Engineer: What are the two sequences?

Analyst: The target is an HTH arsR-type domain-containing protein from Hyphomicrobiales: MAPIASEPGGVALASTRLIAGVGLAAEFLAVMGNEKRLVIMTYLVDHELSVGTIAKMVSLSQSALSQHLAKLRAVGLVQTRRERQTIYYSCSCAAVSDLLNVLRSIYGERPRGKADGNAASPTEHRVRLECEKNK
The binder is a minibinder of 64 residues, and its starting sequence is: SSRRELYELLYYAAEELERRALERRRRRRRRGADDDDDDDDDDDISDIAFGAGLARELAAYLAS

Co-folded model of the target and the binder:
């Protein structure tokens, strides 16, 4: 239950709120703990996009993208809007926007693999992703 | 103050994620056989570990 963030009154059950807050943060971080989902969210905080458009932008099949979007939707990080036969995704979650802004502040324009400031960091990220494909 | 609250939340969230990853690894080992039904658990372990690392980096950033 996430009444702390979504409830207007903010119930004063401090120990319950702390436990719920940590659990929600853990779930949020686990869902954002995927490089493809991080990239997807960089687009969705600024744009409302269809599945087909997102799939092209992140170079995923629509079925692989649908699995990622389902995980994001299950925890409420994305919203959908249907227009005729097209479904659009967007993100208005402040927590996501804040996370991405902090990451940009730390690493500039690149994802988290830029710790050394060398171009090798993004390449190291891709190498890890390619190794995971060998599963 | 709100920065401190965020730091504490991230710190405890990272510990919780590490606990969940360890629990899933122990559960998989206890089953003994390579059980392909648990492919989702392997993906979850990877995401959980990545998320814990992300939380720790963010907490370190806030503490600096």

Engineer: Where on the target does the binder sit?

Analyst: It lies across a mostly greasy, helical surface. One stretch runs from Gly21 to Gly33 and includes Val22, Ala25, Ala26 and Leu29; another includes Leu99, Val102, Leu103 and Ile106. Arg37 and Lys71 add positive charge, and Asn34 sits in a loop. The binder's helix 1 covers the first stretch with Leu9, Tyr12, Ala13, Glu16 and Leu17. Its helix 2 reaches both with Phe50, Leu54, Leu58 and Tyr61, while Asp47 forms salt bridges with Arg37 and Lys71. The structures are models, and every effect on binding given here is a calculated estimate of interface quality, not a laboratory result.

Engineer: The first candidate carries F50D and G53D, both in helix 2. Phe50 packs against the target's Gly33 and Leu38, while Gly53 has no lasting contact. What happens?

Analyst: The pair is predicted to bind more tightly than the start, so both swaps enter the template. Asp50 keeps Gly33 but trades Leu38 for Asn34, and the binder's Leu54 now reaches Gly33 too. Asp53 still has no steady contact. A small, charged side chain may suit the polar edge near Asn34 better than an exposed aromatic ring, though the two swaps aren't separated.

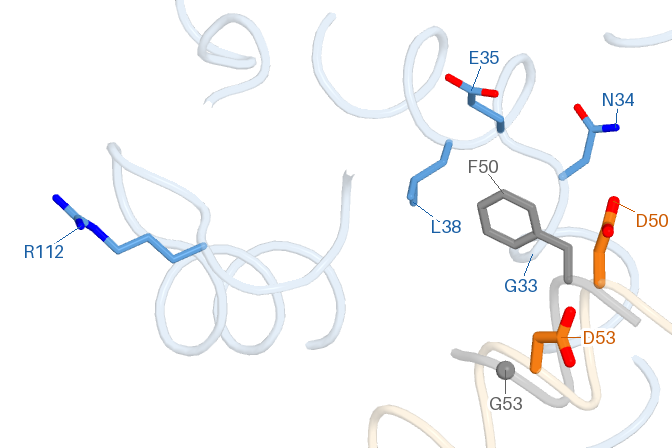
F50D and G53D near the target's Gly33 and Asn34, with the old side chains gray, the new ones orange and the target's residues blue. In every panel, a dashed line is a polar contact in that particular model; the text counts only contacts that most of the models share.

Engineer: Next is L9F in helix 1. Leu9 packs against the target's Leu18, Gly21, Val22 and Ala25. Does a larger, aromatic side chain help there?

Analyst: No, it is predicted to bind much more weakly, and Leu9 stays. Phe9 touches the same four target residues, but the binder's Tyr12 loses its contact with Val22. The extra bulk may disturb the neighboring packing. Asp43 of the binder gains a salt bridge with the target's Lys71, which evidently doesn't make up for the change.

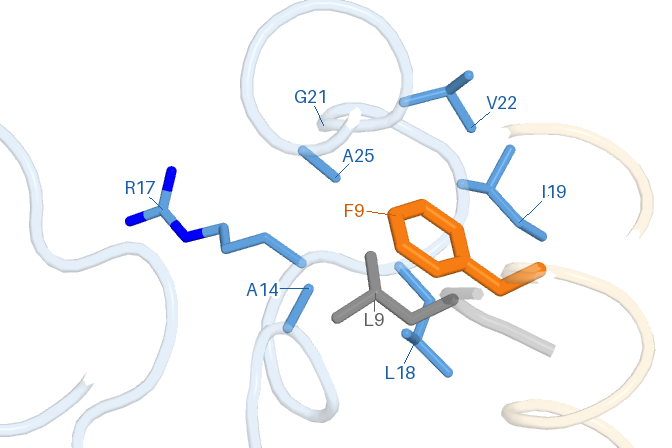
L9F beside the target's Leu18, Gly21, Val22 and Ala25.

Engineer: What if L9F comes with Y12M, which replaces the ring that rests on the target's Val22 with a flexible, nonpolar chain?

Analyst: This candidate is also predicted to bind more weakly than the template, so neither swap is kept. Met12 does hold on to Val22, and Phe9 keeps Gly21, Val22 and Ala25 but loses Leu18. Farther away, Asp50 lets go of Asn34. The larger residue at position 9 again looks like a poor fit, though the pair can't say how much each swap contributes.

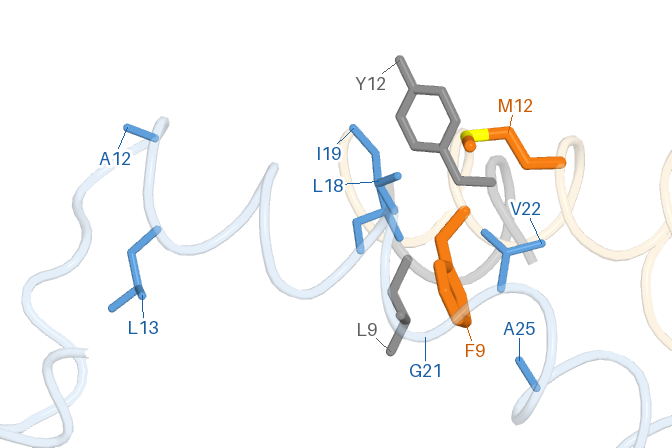
L9F and Y12M beside the target's Leu18, Gly21, Val22 and Ala25.

Engineer: Y12A on its own cuts that tyrosine down to a methyl group. How much does the template depend on the ring?

Analyst: Very little, it seems: Y12A is predicted to bind about as tightly as the template, which stays unchanged. Ala12 still touches the target's Val22, although Leu9 loses its contact with Gly21. A small nonpolar side chain may be enough at this spot.

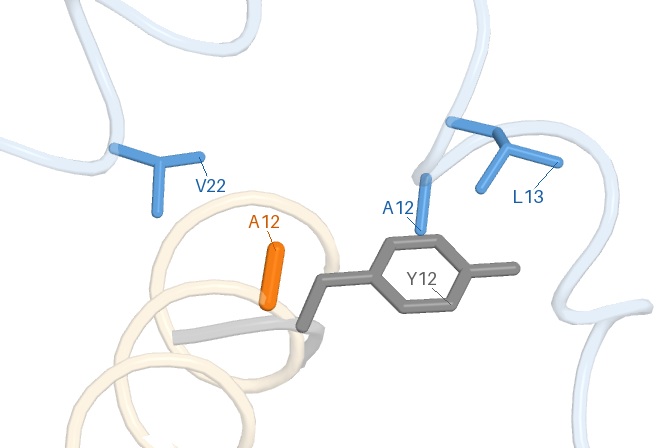
Y12A beside the target's Val22.

Engineer: D50M goes back to the earlier position in helix 2, where Asp50 now lies against the target's Gly33 and Asn34. Would a long nonpolar chain do better?

Analyst: It is predicted to bind more weakly, so Asp50 remains. Met50 keeps Gly33 but loses Asn34, and Leu54 gives up its own contact with Gly33. Ala13 gains one with the target's Ala26. As with the original phenylalanine, a greasy side chain may be poorly matched to this polar edge.

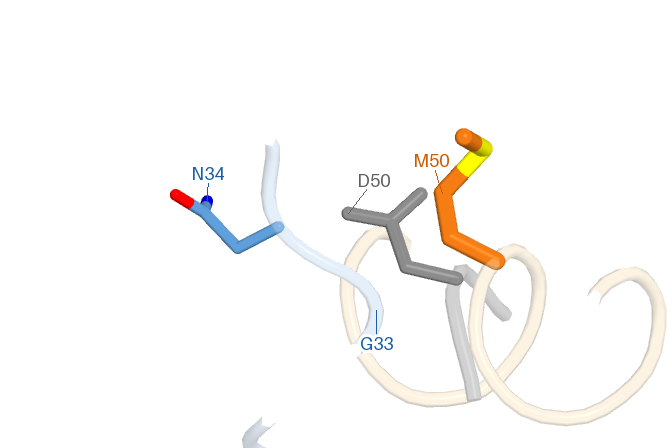
D50M beside the target's Gly33 and Asn34.

Engineer: D43A removes a negative charge near the start of helix 2. In the template, Asp43 only grazes the target's Lys71. Is that charge needed?

Analyst: The prediction shows hardly any difference, and the template keeps Asp43. Ala43 grazes Lys71 just as lightly, while Asp50 loses Asn34. The original contact was slight, which may be why losing the charge costs so little.

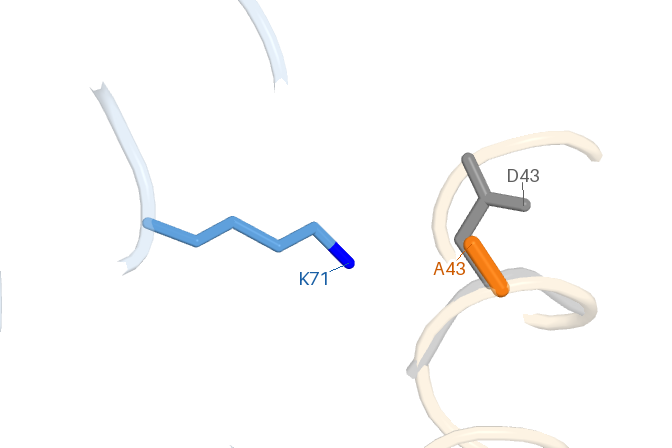
D43A beside the target's Lys71, with the old binder laid onto the new pose.

Engineer: The next candidate pairs L17H in helix 1 with I48T in helix 2. Leu17 packs against the target's Ala26, and Ile48 lightly touches Ala30. Can this area take more polar side chains?

Analyst: Apparently not: the pair is predicted to bind much more weakly, and both swaps are dropped. The model doesn't place either new side chain reliably, so there are no new contacts to compare. Polar groups facing the target's alanines are a plausible cause, but the blame can't be divided between them.

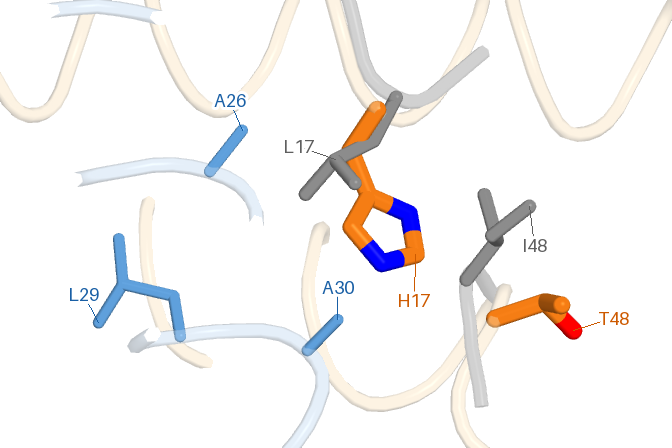
L17H and I48T near the target's Ala26, Leu29 and Ala30.

Engineer: L54I is a subtle one. Leu54, in helix 2, packs against the target's Leu29, Met32 and Gly33. Does isoleucine, just as greasy and the same size, do the same job?

Analyst: It is predicted to bind much more weakly, so Leu54 stays. The placement of Ile54 is too uncertain to read contacts from. Size and polarity are matched, so neither explains the loss; the prediction simply favors leucine here.

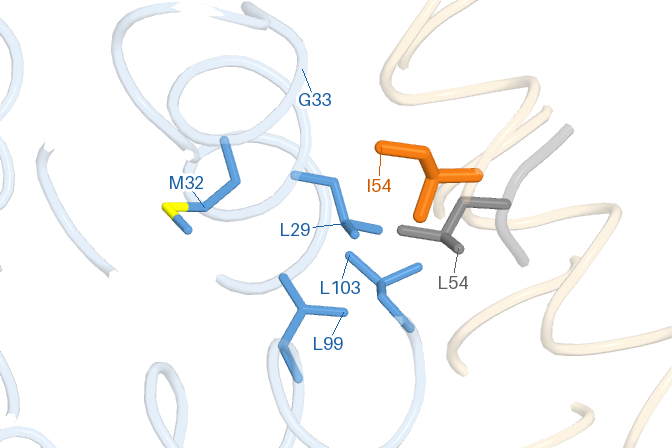
L54I near the target's Leu29, Met32, Gly33, Leu99 and Leu103.

Engineer: L10F is in helix 1, where Leu10 just grazes the target's Leu29. What does an aromatic ring do there?

Analyst: It is predicted to bind more tightly, and Phe10 joins the template. The ring packs firmly against Leu29, where leucine had only a passing contact. Asp50 loses Asn34 along the way. The larger nonpolar surface probably helps by covering more of Leu29.

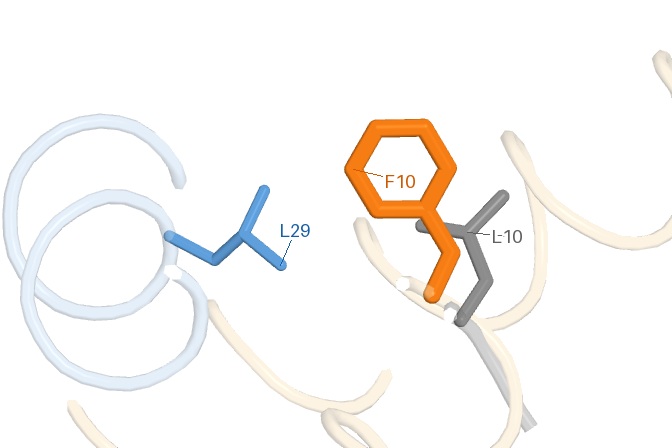
L10F beside the target's Leu29.

Engineer: Now A13L comes with D50H. Ala13 lightly touches the target's Val22, Ala25, Ala26 and Leu29, and Asp50 packs against Gly33. Does filling in around Ala13 pay off?

Analyst: This pair is predicted to bind much more weakly, so the template is unchanged. Leu13 does pack against all four residues, and Leu17 gains Leu29. But Leu9 loses Val22 and Ala25, and Phe10 loses Leu29. The larger side chain may be crowding its neighbors. His50 still rests on Gly33, and its share of the loss is unknown.

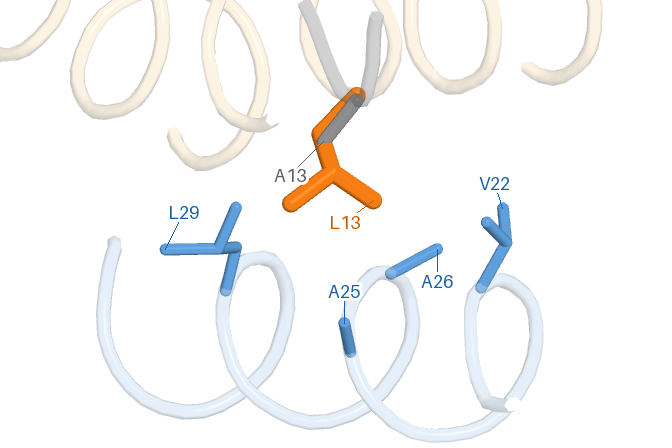
A13L beside the target's Val22, Ala25, Ala26 and Leu29.

Engineer: E8V and A55I both add nonpolar bulk, one in each helix. Glu8 barely meets the target's Leu18, and Ala55 barely meets Leu29. What comes of it?

Analyst: They are predicted to bind much more weakly together, and neither is kept. Neither new side chain has a dependable position in the model, so the contacts don't show why. Extra bulk at Ala55 could be one factor, but the two swaps aren't told apart.

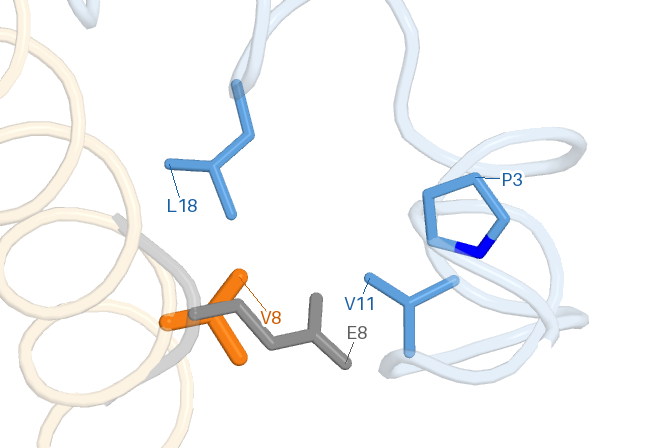
E8V near the target's Leu18.

Engineer: L9I returns to helix 1, together with Y11G. Leu9 packs against the target's Gly21, Val22 and Ala25, whereas Tyr11 has no steady contact. Is isoleucine an easier replacement than phenylalanine was?

Analyst: Not in this pairing, which is predicted to bind much more weakly; the template keeps Leu9 and Tyr11. Ile9 holds only Val22, losing Gly21 and Ala25. That reduced nonpolar contact may contribute, but Y11G could also matter without touching the target.

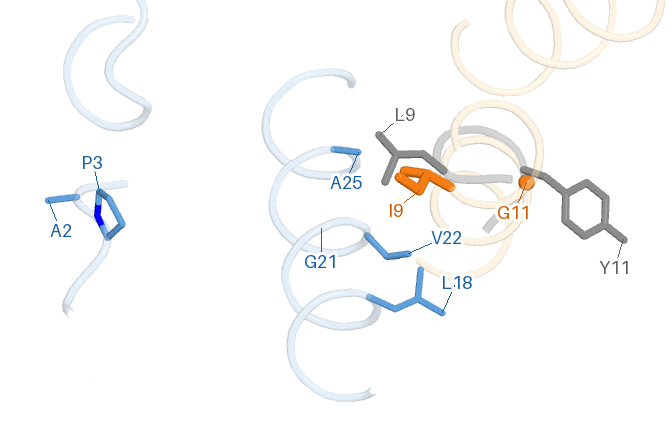
L9I and Y11G near the target's Gly21, Val22 and Ala25.

Engineer: A13K and R20K are both in helix 1. Ala13 sits lightly against Val22, Ala25, Ala26 and Leu29 of the target, and Arg20 grazes Gly23, Ala26 and Glu27. Is a lysine tolerated at position 13?

Analyst: The pair is predicted to bind much more weakly, so both originals stay. Neither lysine is positioned with any certainty. A long, charged side chain at 13 would face a greasy patch, which is a likely problem. R20K keeps the positive charge, but its effect can't be separated out.

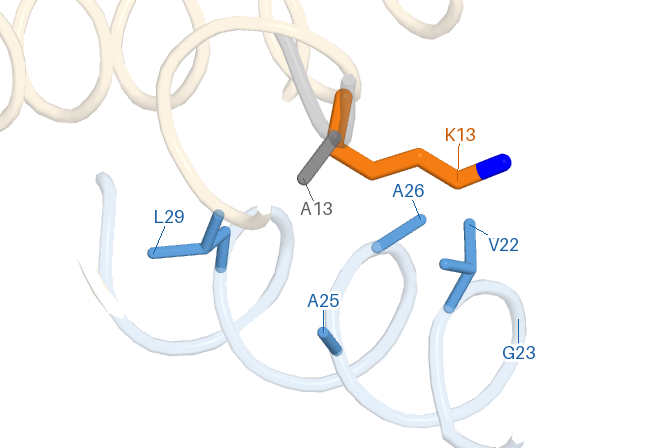
A13K near the target's Val22, Ala25, Ala26 and Leu29.

Engineer: L17I and G51I put isoleucine in both helices. Leu17 packs against the target's Ala26, while Gly51 passes close to Leu29, Ala30 and Gly33. Does the added nonpolar surface help?

Analyst: No, the prediction is for much weaker binding, and the template stands. The modelled positions of both isoleucines are unreliable. Gly51 has no side chain, so a bulky one there may not fit near the target. What L17I does alone remains open.

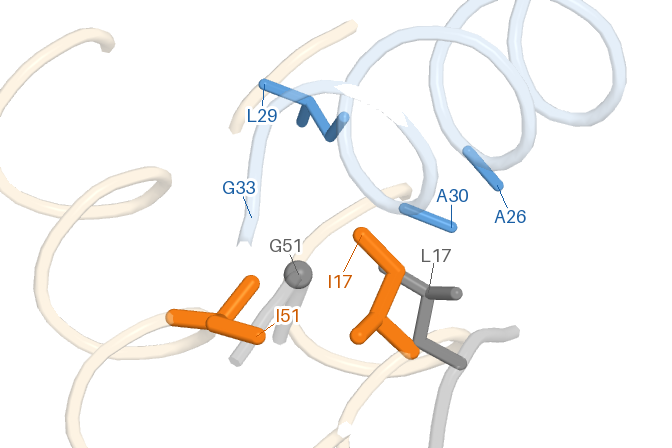
L17I and G51I near the target's Ala26, Leu29, Ala30 and Gly33.

Engineer: Y7V comes with E57K. Tyr7, in helix 1, has no steady target contact; Glu57, in helix 2, lightly touches Leu103, Ile106 and Tyr107. Would reversing the charge at 57 matter?

Analyst: The pair is predicted to bind more weakly, so neither swap is carried forward. Lys57 actually packs against Tyr107, and Ala13 gains Ala26, while Leu54 loses Met32. The contacts are mixed and don't settle the reason, nor do they show which swap is responsible.

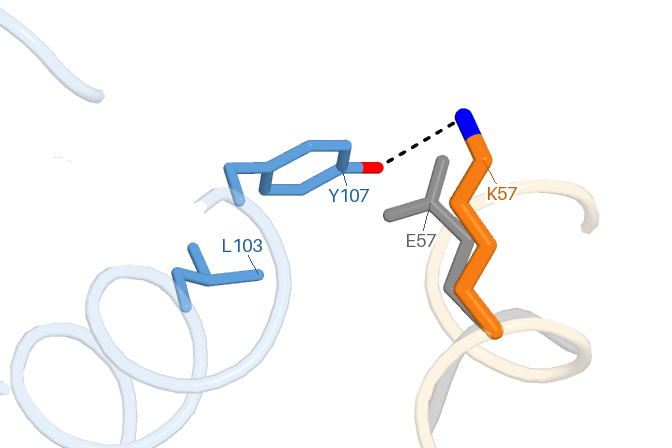
E57K beside the target's Leu103 and Tyr107.

Engineer: I48L and L62F are both in helix 2. Ile48 grazes the target's Ala30, and Leu62 has no steady contact. What do they do together?

Analyst: They are predicted to bind more tightly, and both enter the template. Leu48 touches Ala30 as lightly as before, Phe62 now skims Val102, and the binder's Leu17 gains a contact with Ala30. A little more nonpolar cover may help, though the gain belongs to the pair.

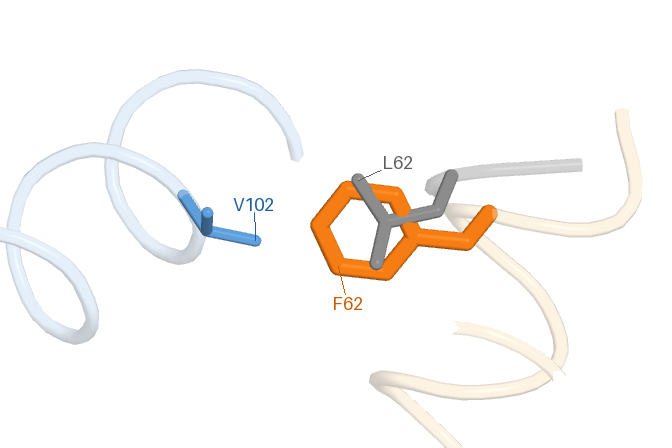
L62F beside the target's Val102.

Engineer: Which design comes out best overall?

Analyst: It is this latest template, with F50D, G53D, L10F, I48L and L62F, and it is predicted to bind much more tightly than the start. Its sequence is: SSRRELYELFYYAAEELERRALERRRRRRRRGADDDDDDDDDDDISDLADGADLARELAAYFAS

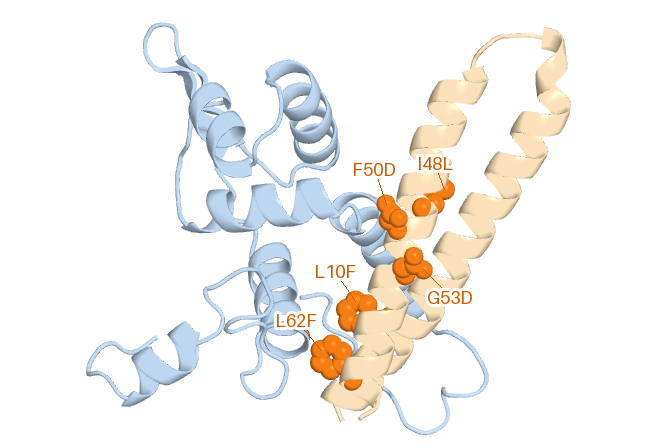
The whole final complex, with the target pale blue, the binder pale orange and the side chains that differ from the start shown as orange spheres.

Engineer: So what does this target want from a binder?

Analyst: The predictions favor a nonpolar core with charge at its edge. In helix 1, leucine is the best choice tried at 9, against Gly21, Val22 and Ala25; phenylalanine alone is much weaker. Phenylalanine at 10 covers Leu29. Position 12 needs only something nonpolar on Val22, as alanine does about as well as tyrosine. Position 13 seems to want to stay small, and 17 to stay leucine, but their replacements were only tried in pairs.

In helix 2, Leu54 is central, touching Leu29, Met32, Gly33, Leu99 and Leu103, and even isoleucine is predicted to cost a lot. Leu58 and Tyr61 cover the patch around Val102, and Asp47 pairs with Arg37 and Lys71; none of these three was varied, so their importance is inferred from contacts alone. Asp43 also reaches Lys71 in the final model, yet alanine there made little difference. Aspartate suits position 50 better than methionine, and probably better than phenylalanine.

What to avoid, on these predictions, is a larger side chain at 9 and a greasy one at 50. More tentatively, since the evidence comes from pairs, avoid bulk or charge at 13, polar groups at 17 and 48, and bulk at 51 and 55.